# Side-chain replacements in a minibinder for Trichuris muris L-dopachrome isomerase

The starting design is a 64-residue minibinder that lays its second helix across helices and loops of its target, L-dopachrome isomerase from Trichuris muris. Every structure and binding outcome described here is a computational prediction, not a measurement.

Target sequence: MPMITVASSVPADQIPVEFCSLLTDLLAAMLQKPRERVVVHLMSDQRVRVGNSDEPSVVASLSSIGKIGADFNQEHLNQLCSFFRKHLNVSPKNTVVRFVDLIPINVAWNGQLRDK

Starting design: MTPEEKWAALTPKEQDRGKIYYSLAKFQRRVYGIPLEKNPVFVEYAKKVGLTPAQLEEVVEASS

Predicted structure:
């Protein structure tokens, strides 16, 4: 169950209406998971500061069962930075991403743990 | 070797990486307008596994 939270200082009226659907497609490609299993949580208009800067910024958390780690995270970061630059006009220097490799028993959806 | 034989000879990790890069390249074509043959990551990986970008597209599509 891939999930991304995106907290950004960018106002809602500056974010494309298709932002969440496009980010769903990106995560599905990055993690090789069906779009139906991807969760996107966008929080616009947030009070977010990176590196003591007033520039537009993103603090994100990408979690998944697998495909997180040394073999994957740099490419994930490259894709996310390009996406946030394109659609939010936020530069990589103002983008922070936490990567979380989920243990299946610690994730639940549709009334069931994902360990099955 | 044919493109299909080259693809089949790759390790599971190499095939998985090819599928990832093809999926990303399709996204980047649709959303950013980048043709597959001009996609640096996709082109470089195709070259690494001994295929043209068109050949890599064909074998990954056939395997899906």
């Amino acid at each position: 169950m891939p999930m991304i939270t995106v907290a950004s200082s960018v106002p809602a009226d500056q974010i494309p209406v298709e932002f969440c659907s496009l980010l769903t497609d990106l995560l599905a490609a990055m993690l090789q998971k069906p779009r139906e299993r991807v969760v996107v949580h966008l929080m616009s208009d947030q009070r977010v500061r990176v590196g003591n800067s007033d520039e537009p910024s993103v603090v994100a958390s990408l979690s998944s069962i697998g495909k997180i780690g040394a073999d994957f995270n740099q490419e994930h970061l490259n894709q996310l930075c390009s996406f946030f630059r394109k659609h939010l006009n936020v530069s990589p220097k103002n983008t922070v991403v936490r990567f979380v490799d989920l243990i299946p028993i610690n994730v639940a959806w549709n009334g069931q743990l994902r360990d099955k | 070797m044919t493109p299909e034989e080259k693809w089949a000879a790759l390790t599971p990790k190499e095939q998985d990486r090819g599928k990832i890069y093809y999926s990303l390249a399709k996204f980047q074509r649709r959303v950013y307008g980048i043709p597959l043959e001009k996609n640096p990551v996709f082109v470089e990986y195709a070259k690494k596994v001994g295929l043209t970008p068109a050949q890599l597209e064909e074998v990954v599509e056939a395997s899906s």

At one end of the helix, binder Lys13 and Asp16 form salt bridges with target Asp71 and Lys67, respectively, while binder Arg17 meets target Asp71 and Phe72. In the middle, binder Ile20, Ser23 and Leu24 cover a surface that includes target Ala29, Met30 and Gln32. Farther along, binder Phe27, Gln28, Arg30, Val31 and Tyr32 face the target helices bearing Leu22, Asp25, Gln79, Phe83 and Lys86.

Each variant makes one replacement in the binder and is compared with the baseline, the best design up to that point.

## Arginine 17 to isoleucine

Replacing arginine 17 with isoleucine has a negative predicted effect. The arginine hydrogen-bonds to the backbone of target Asp71 and rests against target Phe72, whereas the variant cannot be placed reliably. Isoleucine is shorter and has no side-chain donor, so it probably gives up this hold on the loop.

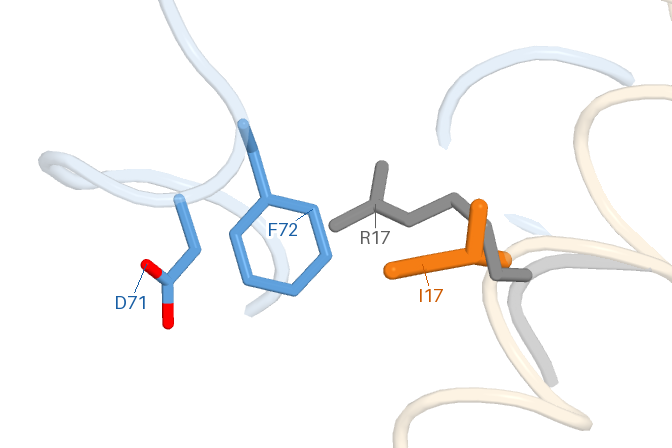
Arginine 17 (gray) to isoleucine (orange), with target Asp71 and Phe72 in blue. Here and below, any dashes link polar atoms that lie close in one sampled model; a bond that most other predictions lack is treated as absent in the text.

## Phenylalanine 27 to glutamine

The variant changing phenylalanine 27 to glutamine ranks lower than the baseline. The ring lies against target Asp25, Leu26 and Phe83, and without it the binder's position is uncertain. A polar amide is likely a poor partner for the leucine and phenylalanine of this patch.

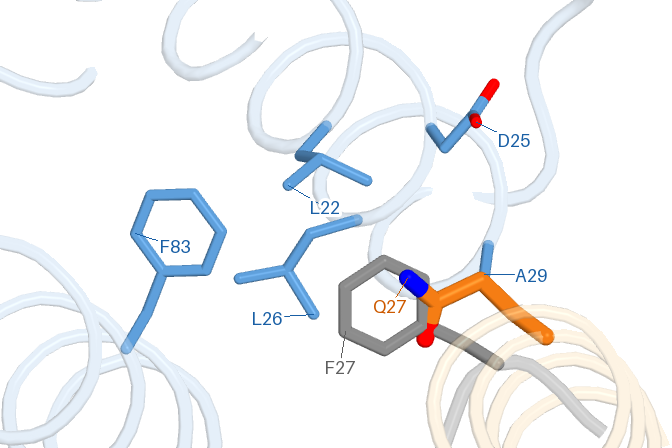
Phenylalanine 27 to glutamine, with target Leu22, Asp25, Leu26, Ala29 and Phe83.

## Leucine 24 to isoleucine

With leucine 24 changed to isoleucine, the design comes out far ahead in the prediction and becomes the baseline. Both side chains touch target Ala29, Met30 and Gln79, so the contacts alone do not explain the gain. Isoleucine branches closer to the backbone, which may fit the same hydrophobic volume more snugly against this surface.

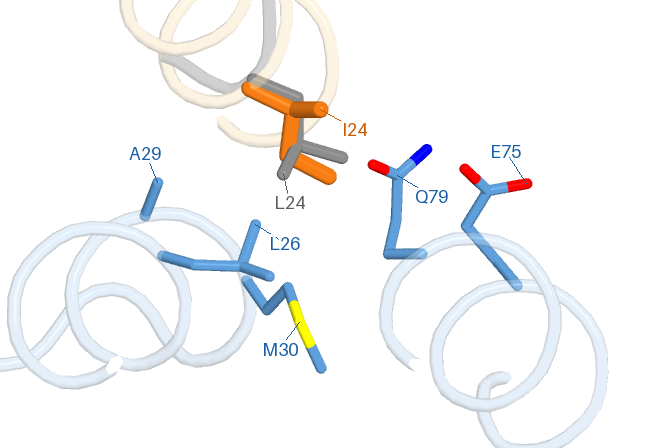
Leucine 24 to isoleucine, among target Leu26, Ala29, Met30, Glu75 and Gln79.

## Aspartate 16 to glutamate

Changing aspartate 16 to glutamate has a strongly negative predicted effect. Glutamate keeps the salt bridge to target Lys67 and also lies against that residue, but neighboring binder Arg17 loses its contact with target Phe72. The extra methylene may disturb the fit against the loop even though the charge is conserved.

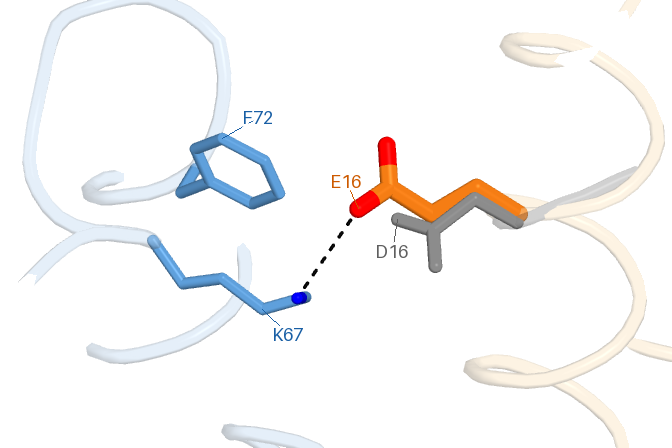
Aspartate 16 to glutamate, with target Lys67 and Phe72.

## Phenylalanine 27 to lysine

The design ranks far lower when phenylalanine 27 becomes lysine. No dependable arrangement of the complex emerges to succeed the ring's contacts with target Asp25, Leu26 and Phe83. Lysine could in principle pair with the aspartate, but a flexible, charged chain presumably covers the nonpolar residues poorly.

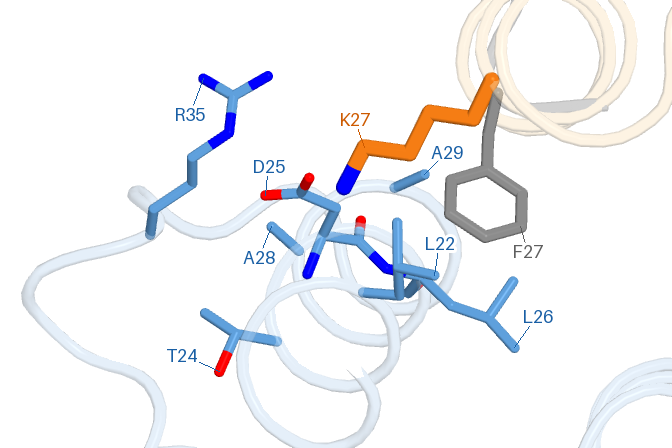
Phenylalanine 27 to lysine, superimposed on the baseline's pose, with target residues including Leu22, Asp25, Leu26 and Ala29.

## Serine 23 to valine

Replacing serine 23 with valine gives a variant predicted to bind much more weakly. Serine sits against target Ala29 and hydrogen-bonds to target Gln32; with valine, the binding mode is unresolved. The missing hydroxyl, the added bulk or both could be responsible.

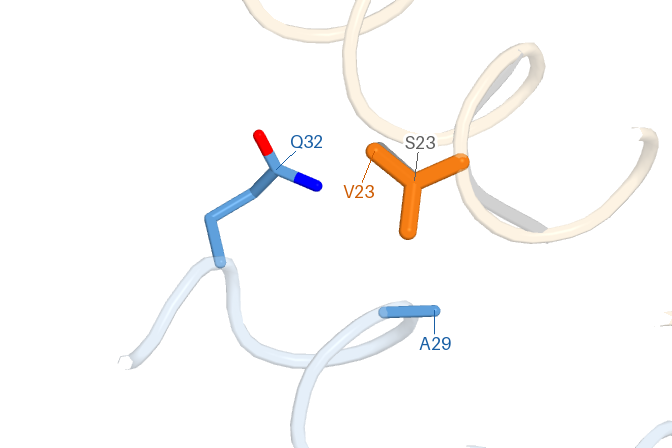
Serine 23 to valine, overlaid on the baseline's pose, with target Ala29 and Gln32.

## Serine 23 to isoleucine

Serine 23 to isoleucine comes out far behind in the prediction. The variant's placement is too uncertain for its contacts to be read. Like valine, isoleucine cannot supply serine's hydrogen bond to target Gln32, and its branched side chain may crowd target Ala29.

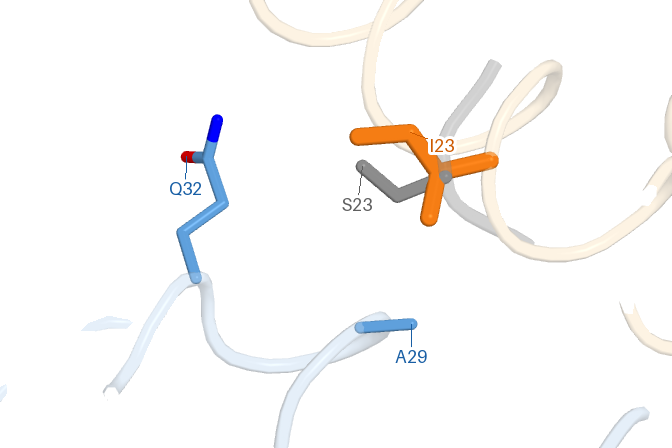
Serine 23 to isoleucine, beside target Ala29 and Gln32.

## Arginine 30 to serine

The predicted effect of changing arginine 30 to serine is strongly negative. Arginine forms a salt bridge with target Asp25, although it also lies near the like charge of target Arg35. Serine removes both interactions and leaves the binder without a well-defined position, suggesting that the bridge outweighs any repulsion.

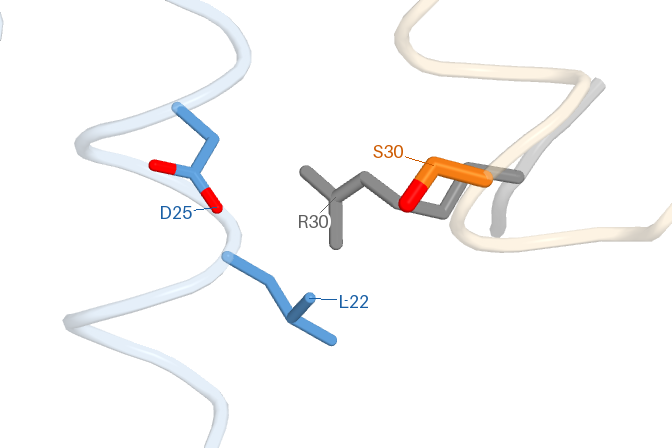
Arginine 30 to serine, with target Leu22 and Asp25.

## Valine 41 to lysine

The variant changing valine 41 to lysine ranks higher, and Lys41 joins Ile24 in the baseline. This position is on the binder's third helix, where either side chain only grazes target Glu75. A positive charge near that glutamate may help, as may a more polar surface, but no salt bridge appears and the contacts leave the cause open.

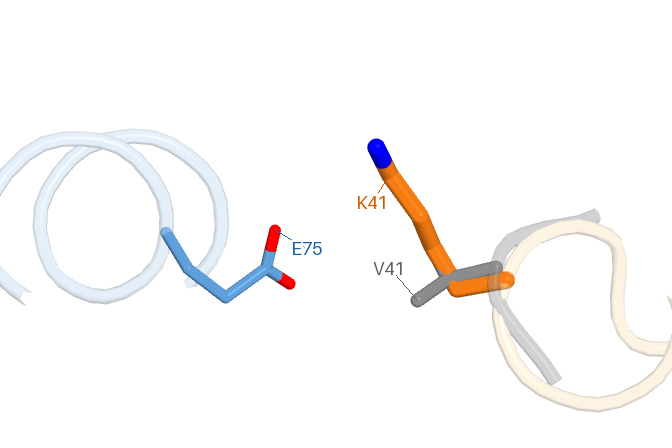
Valine 41 to lysine, with target Glu75.

## Arginine 30 to methionine

With arginine 30 changed to methionine, the design is predicted to bind more weakly. The salt bridge with target Asp25 gives way to a glancing contact. Methionine offers much of arginine's length without its charge, so reach alone seems insufficient here.

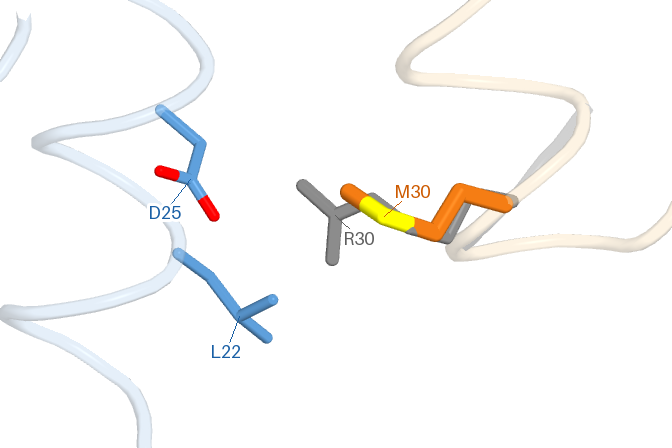
Arginine 30 to methionine, with target Leu22 and Asp25.

## Serine 23 to methionine

Serine 23 to methionine ranks far below the baseline. Methionine still meets target Ala29, but the hydrogen bond to target Gln32 is gone. Since this unbranched side chain also fares badly, branching is unlikely to be the whole problem with valine and isoleucine. All of them are larger than serine and lack its hydroxyl.

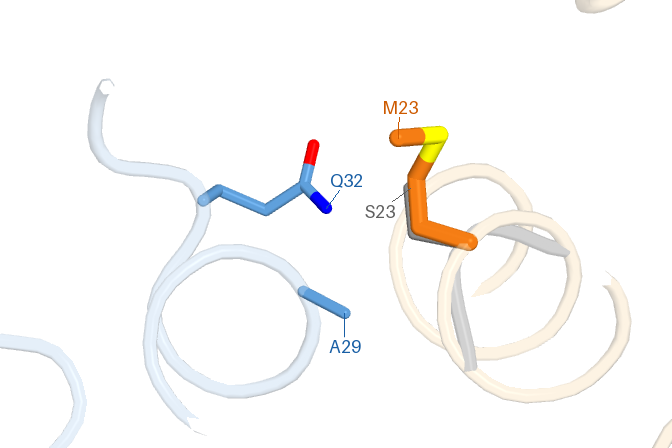
Serine 23 to methionine, beside target Ala29 and Gln32.

## Arginine 30 to tyrosine

Replacing arginine 30 with tyrosine puts the design behind in the prediction. Tyrosine makes no lasting contact with the target, where arginine pairs with target Asp25. As with serine and methionine at this position, the lost positive charge is the simplest explanation.

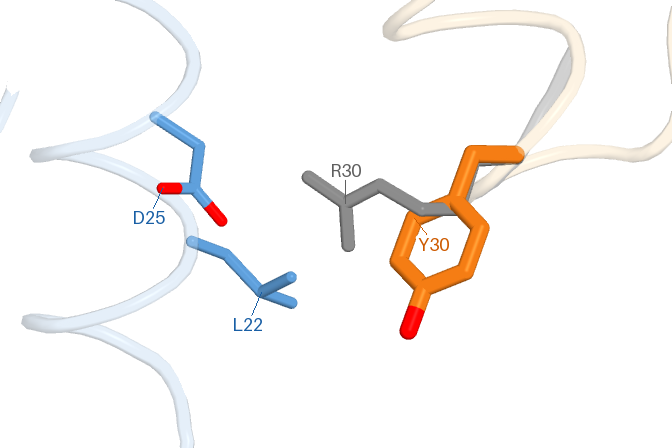
Arginine 30 to tyrosine, with target Leu22 and Asp25.

## Glutamine 28 to histidine

Changing glutamine 28 to histidine gives a variant predicted to bind more tightly, and His28 is carried forward with Ile24 and Lys41. Both glutamine and histidine hydrogen-bond to target Gln79. The ring may present its polar atoms with less flexibility, though the unchanged contact does not establish a reason.

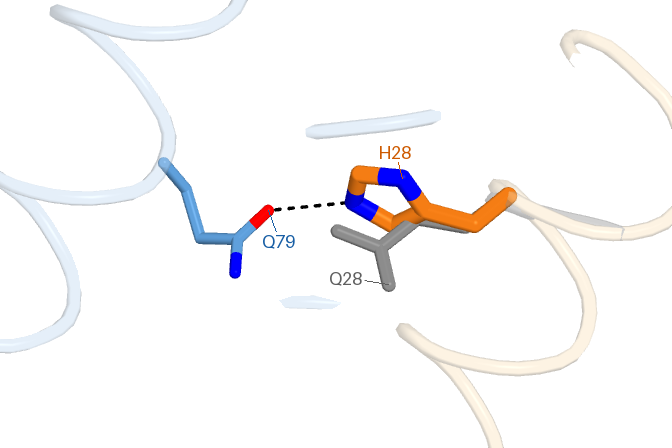
Glutamine 28 to histidine, with target Gln79.

## Valine 31 to methionine

Valine 31 to methionine has a large negative predicted effect. Either residue rests against target Leu22, so no lost contact accounts for the result. Compact valine may already fill the available space, leaving the longer methionine to sacrifice flexibility for no new partner.

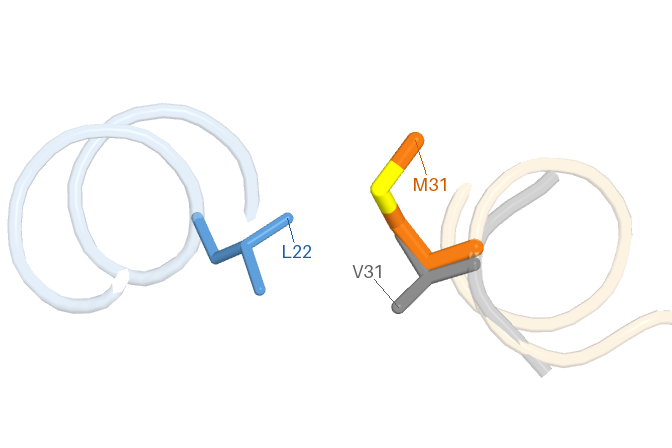
Valine 31 to methionine, next to target Leu22.

## Isoleucine 20 to tryptophan

The variant changing isoleucine 20 to tryptophan ranks about level with the baseline, which keeps Ile20. Isoleucine touches target Gln32, Lys67 and Phe72. Tryptophan retains Gln32 and Phe72, leaves Lys67, reaches target Glu75 and His76, and hydrogen-bonds to the backbone of target Met30.

Contacts shift along the helix too. Binder Ser23 trades its hydrogen bond with target Gln32 for one with the backbone of target Ala29, and binder His28 settles against target Gln79. Meanwhile, binder Ile24 parts from target Ala29, and binder Phe27 from target Phe83. The gains and losses appear to cancel.

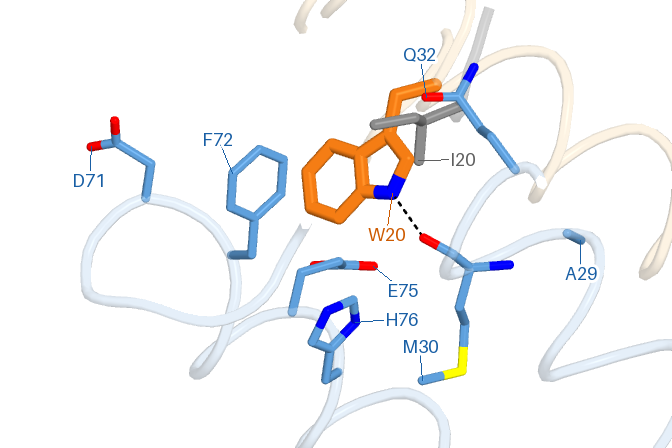
Isoleucine 20 to tryptophan, with target residues including Met30, Gln32, Phe72, Glu75 and His76.

## Tyrosine 32 to phenylalanine

When tyrosine 32 becomes phenylalanine, the design comes out far behind in the prediction. Tyrosine lies against target Lys86 and His87 and hydrogen-bonds to the histidine, while phenylalanine keeps only the lysine contact. The side chains differ by just a hydroxyl, which probably secures this end of the helix to target His87.

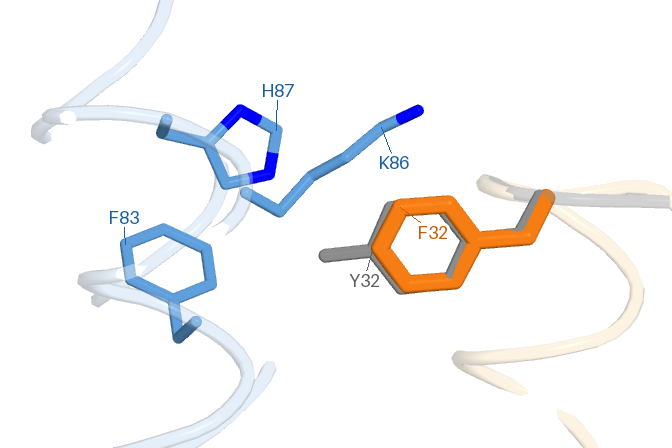
Tyrosine 32 to phenylalanine, with target Phe83, Lys86 and His87.

## Phenylalanine 27 to leucine

Much weaker binding is predicted for phenylalanine 27 to leucine. Leucine keeps the contacts with target Asp25 and Leu26 but does not reach target Phe83. Elsewhere, binder Ile20 loses touch with target Lys67, and binder His28 loses its hydrogen bond to target Gln79. Together with the glutamine and lysine variants, this suggests that the site needs the ring's size and shape as well as its nonpolar character.

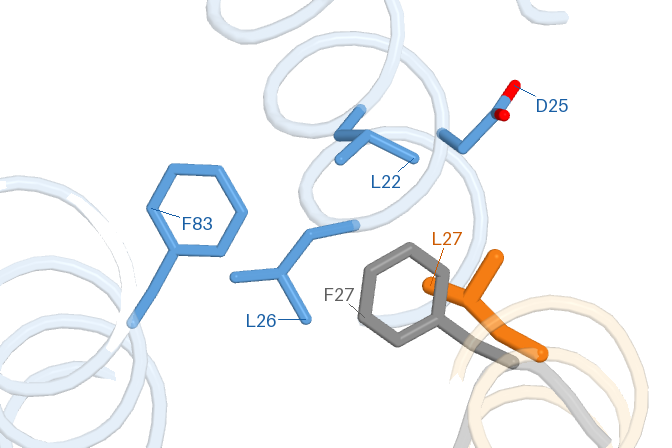
Phenylalanine 27 to leucine, with target Leu22, Asp25, Leu26 and Phe83.

## The design with Ile24, His28 and Lys41

The best design overall combines leucine 24 to isoleucine, glutamine 28 to histidine and valine 41 to lysine. It ranks far higher than the starting design, and its interface is predicted with confidence.

Final design: MTPEEKWAALTPKEQDRGKIYYSIAKFHRRVYGIPLEKNPKFVEYAKKVGLTPAQLEEVVEASS

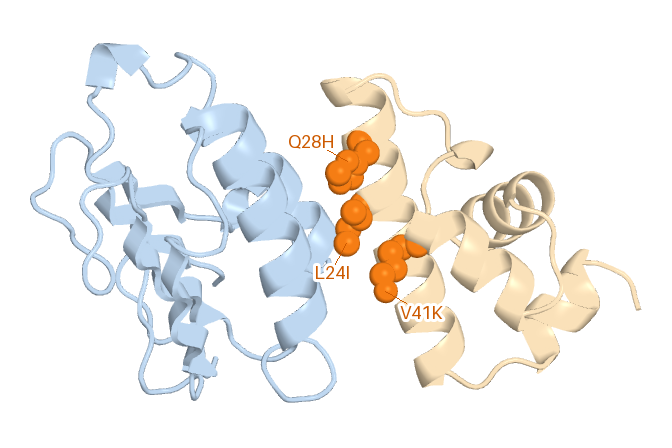
The whole final complex, with the target in pale blue, the binder in pale orange, and binder Ile24, His28 and Lys41 as orange spheres.

## What the target wants from a binder

The predictions favor a helix with closely fitted nonpolar side chains at the center of its binding face. Binder position 24 prefers isoleucine to leucine against target Ala29, Met30 and Gln79. Position 27 prefers phenylalanine, spanning target Leu26 and Phe83, and position 31 prefers valine to methionine beside target Leu22. Position 20 accepts either isoleucine or tryptophan.

Around this center, the predictions favor specific polar partners: binder Asp16 for target Lys67, Arg17 for the target's Asp71 backbone and Phe72, Ser23 for target Gln32, His28 for target Gln79, Arg30 for target Asp25, and Tyr32 for target His87. Lysine is preferred to valine at the binder's peripheral position 41. In the final model, binder Lys13 also pairs with target Asp71 and binder Tyr21 meets target Glu75, but neither position is tested.

The replacements to avoid, on these predictions, are those that put larger nonpolar residues at binder position 23, remove the ring at 27, remove the arginine at 17 or 30, or drop the hydroxyl at 32. Lengthening the side chain at 16 or 31 is also disfavored, even when it keeps its chemical character and its target partner.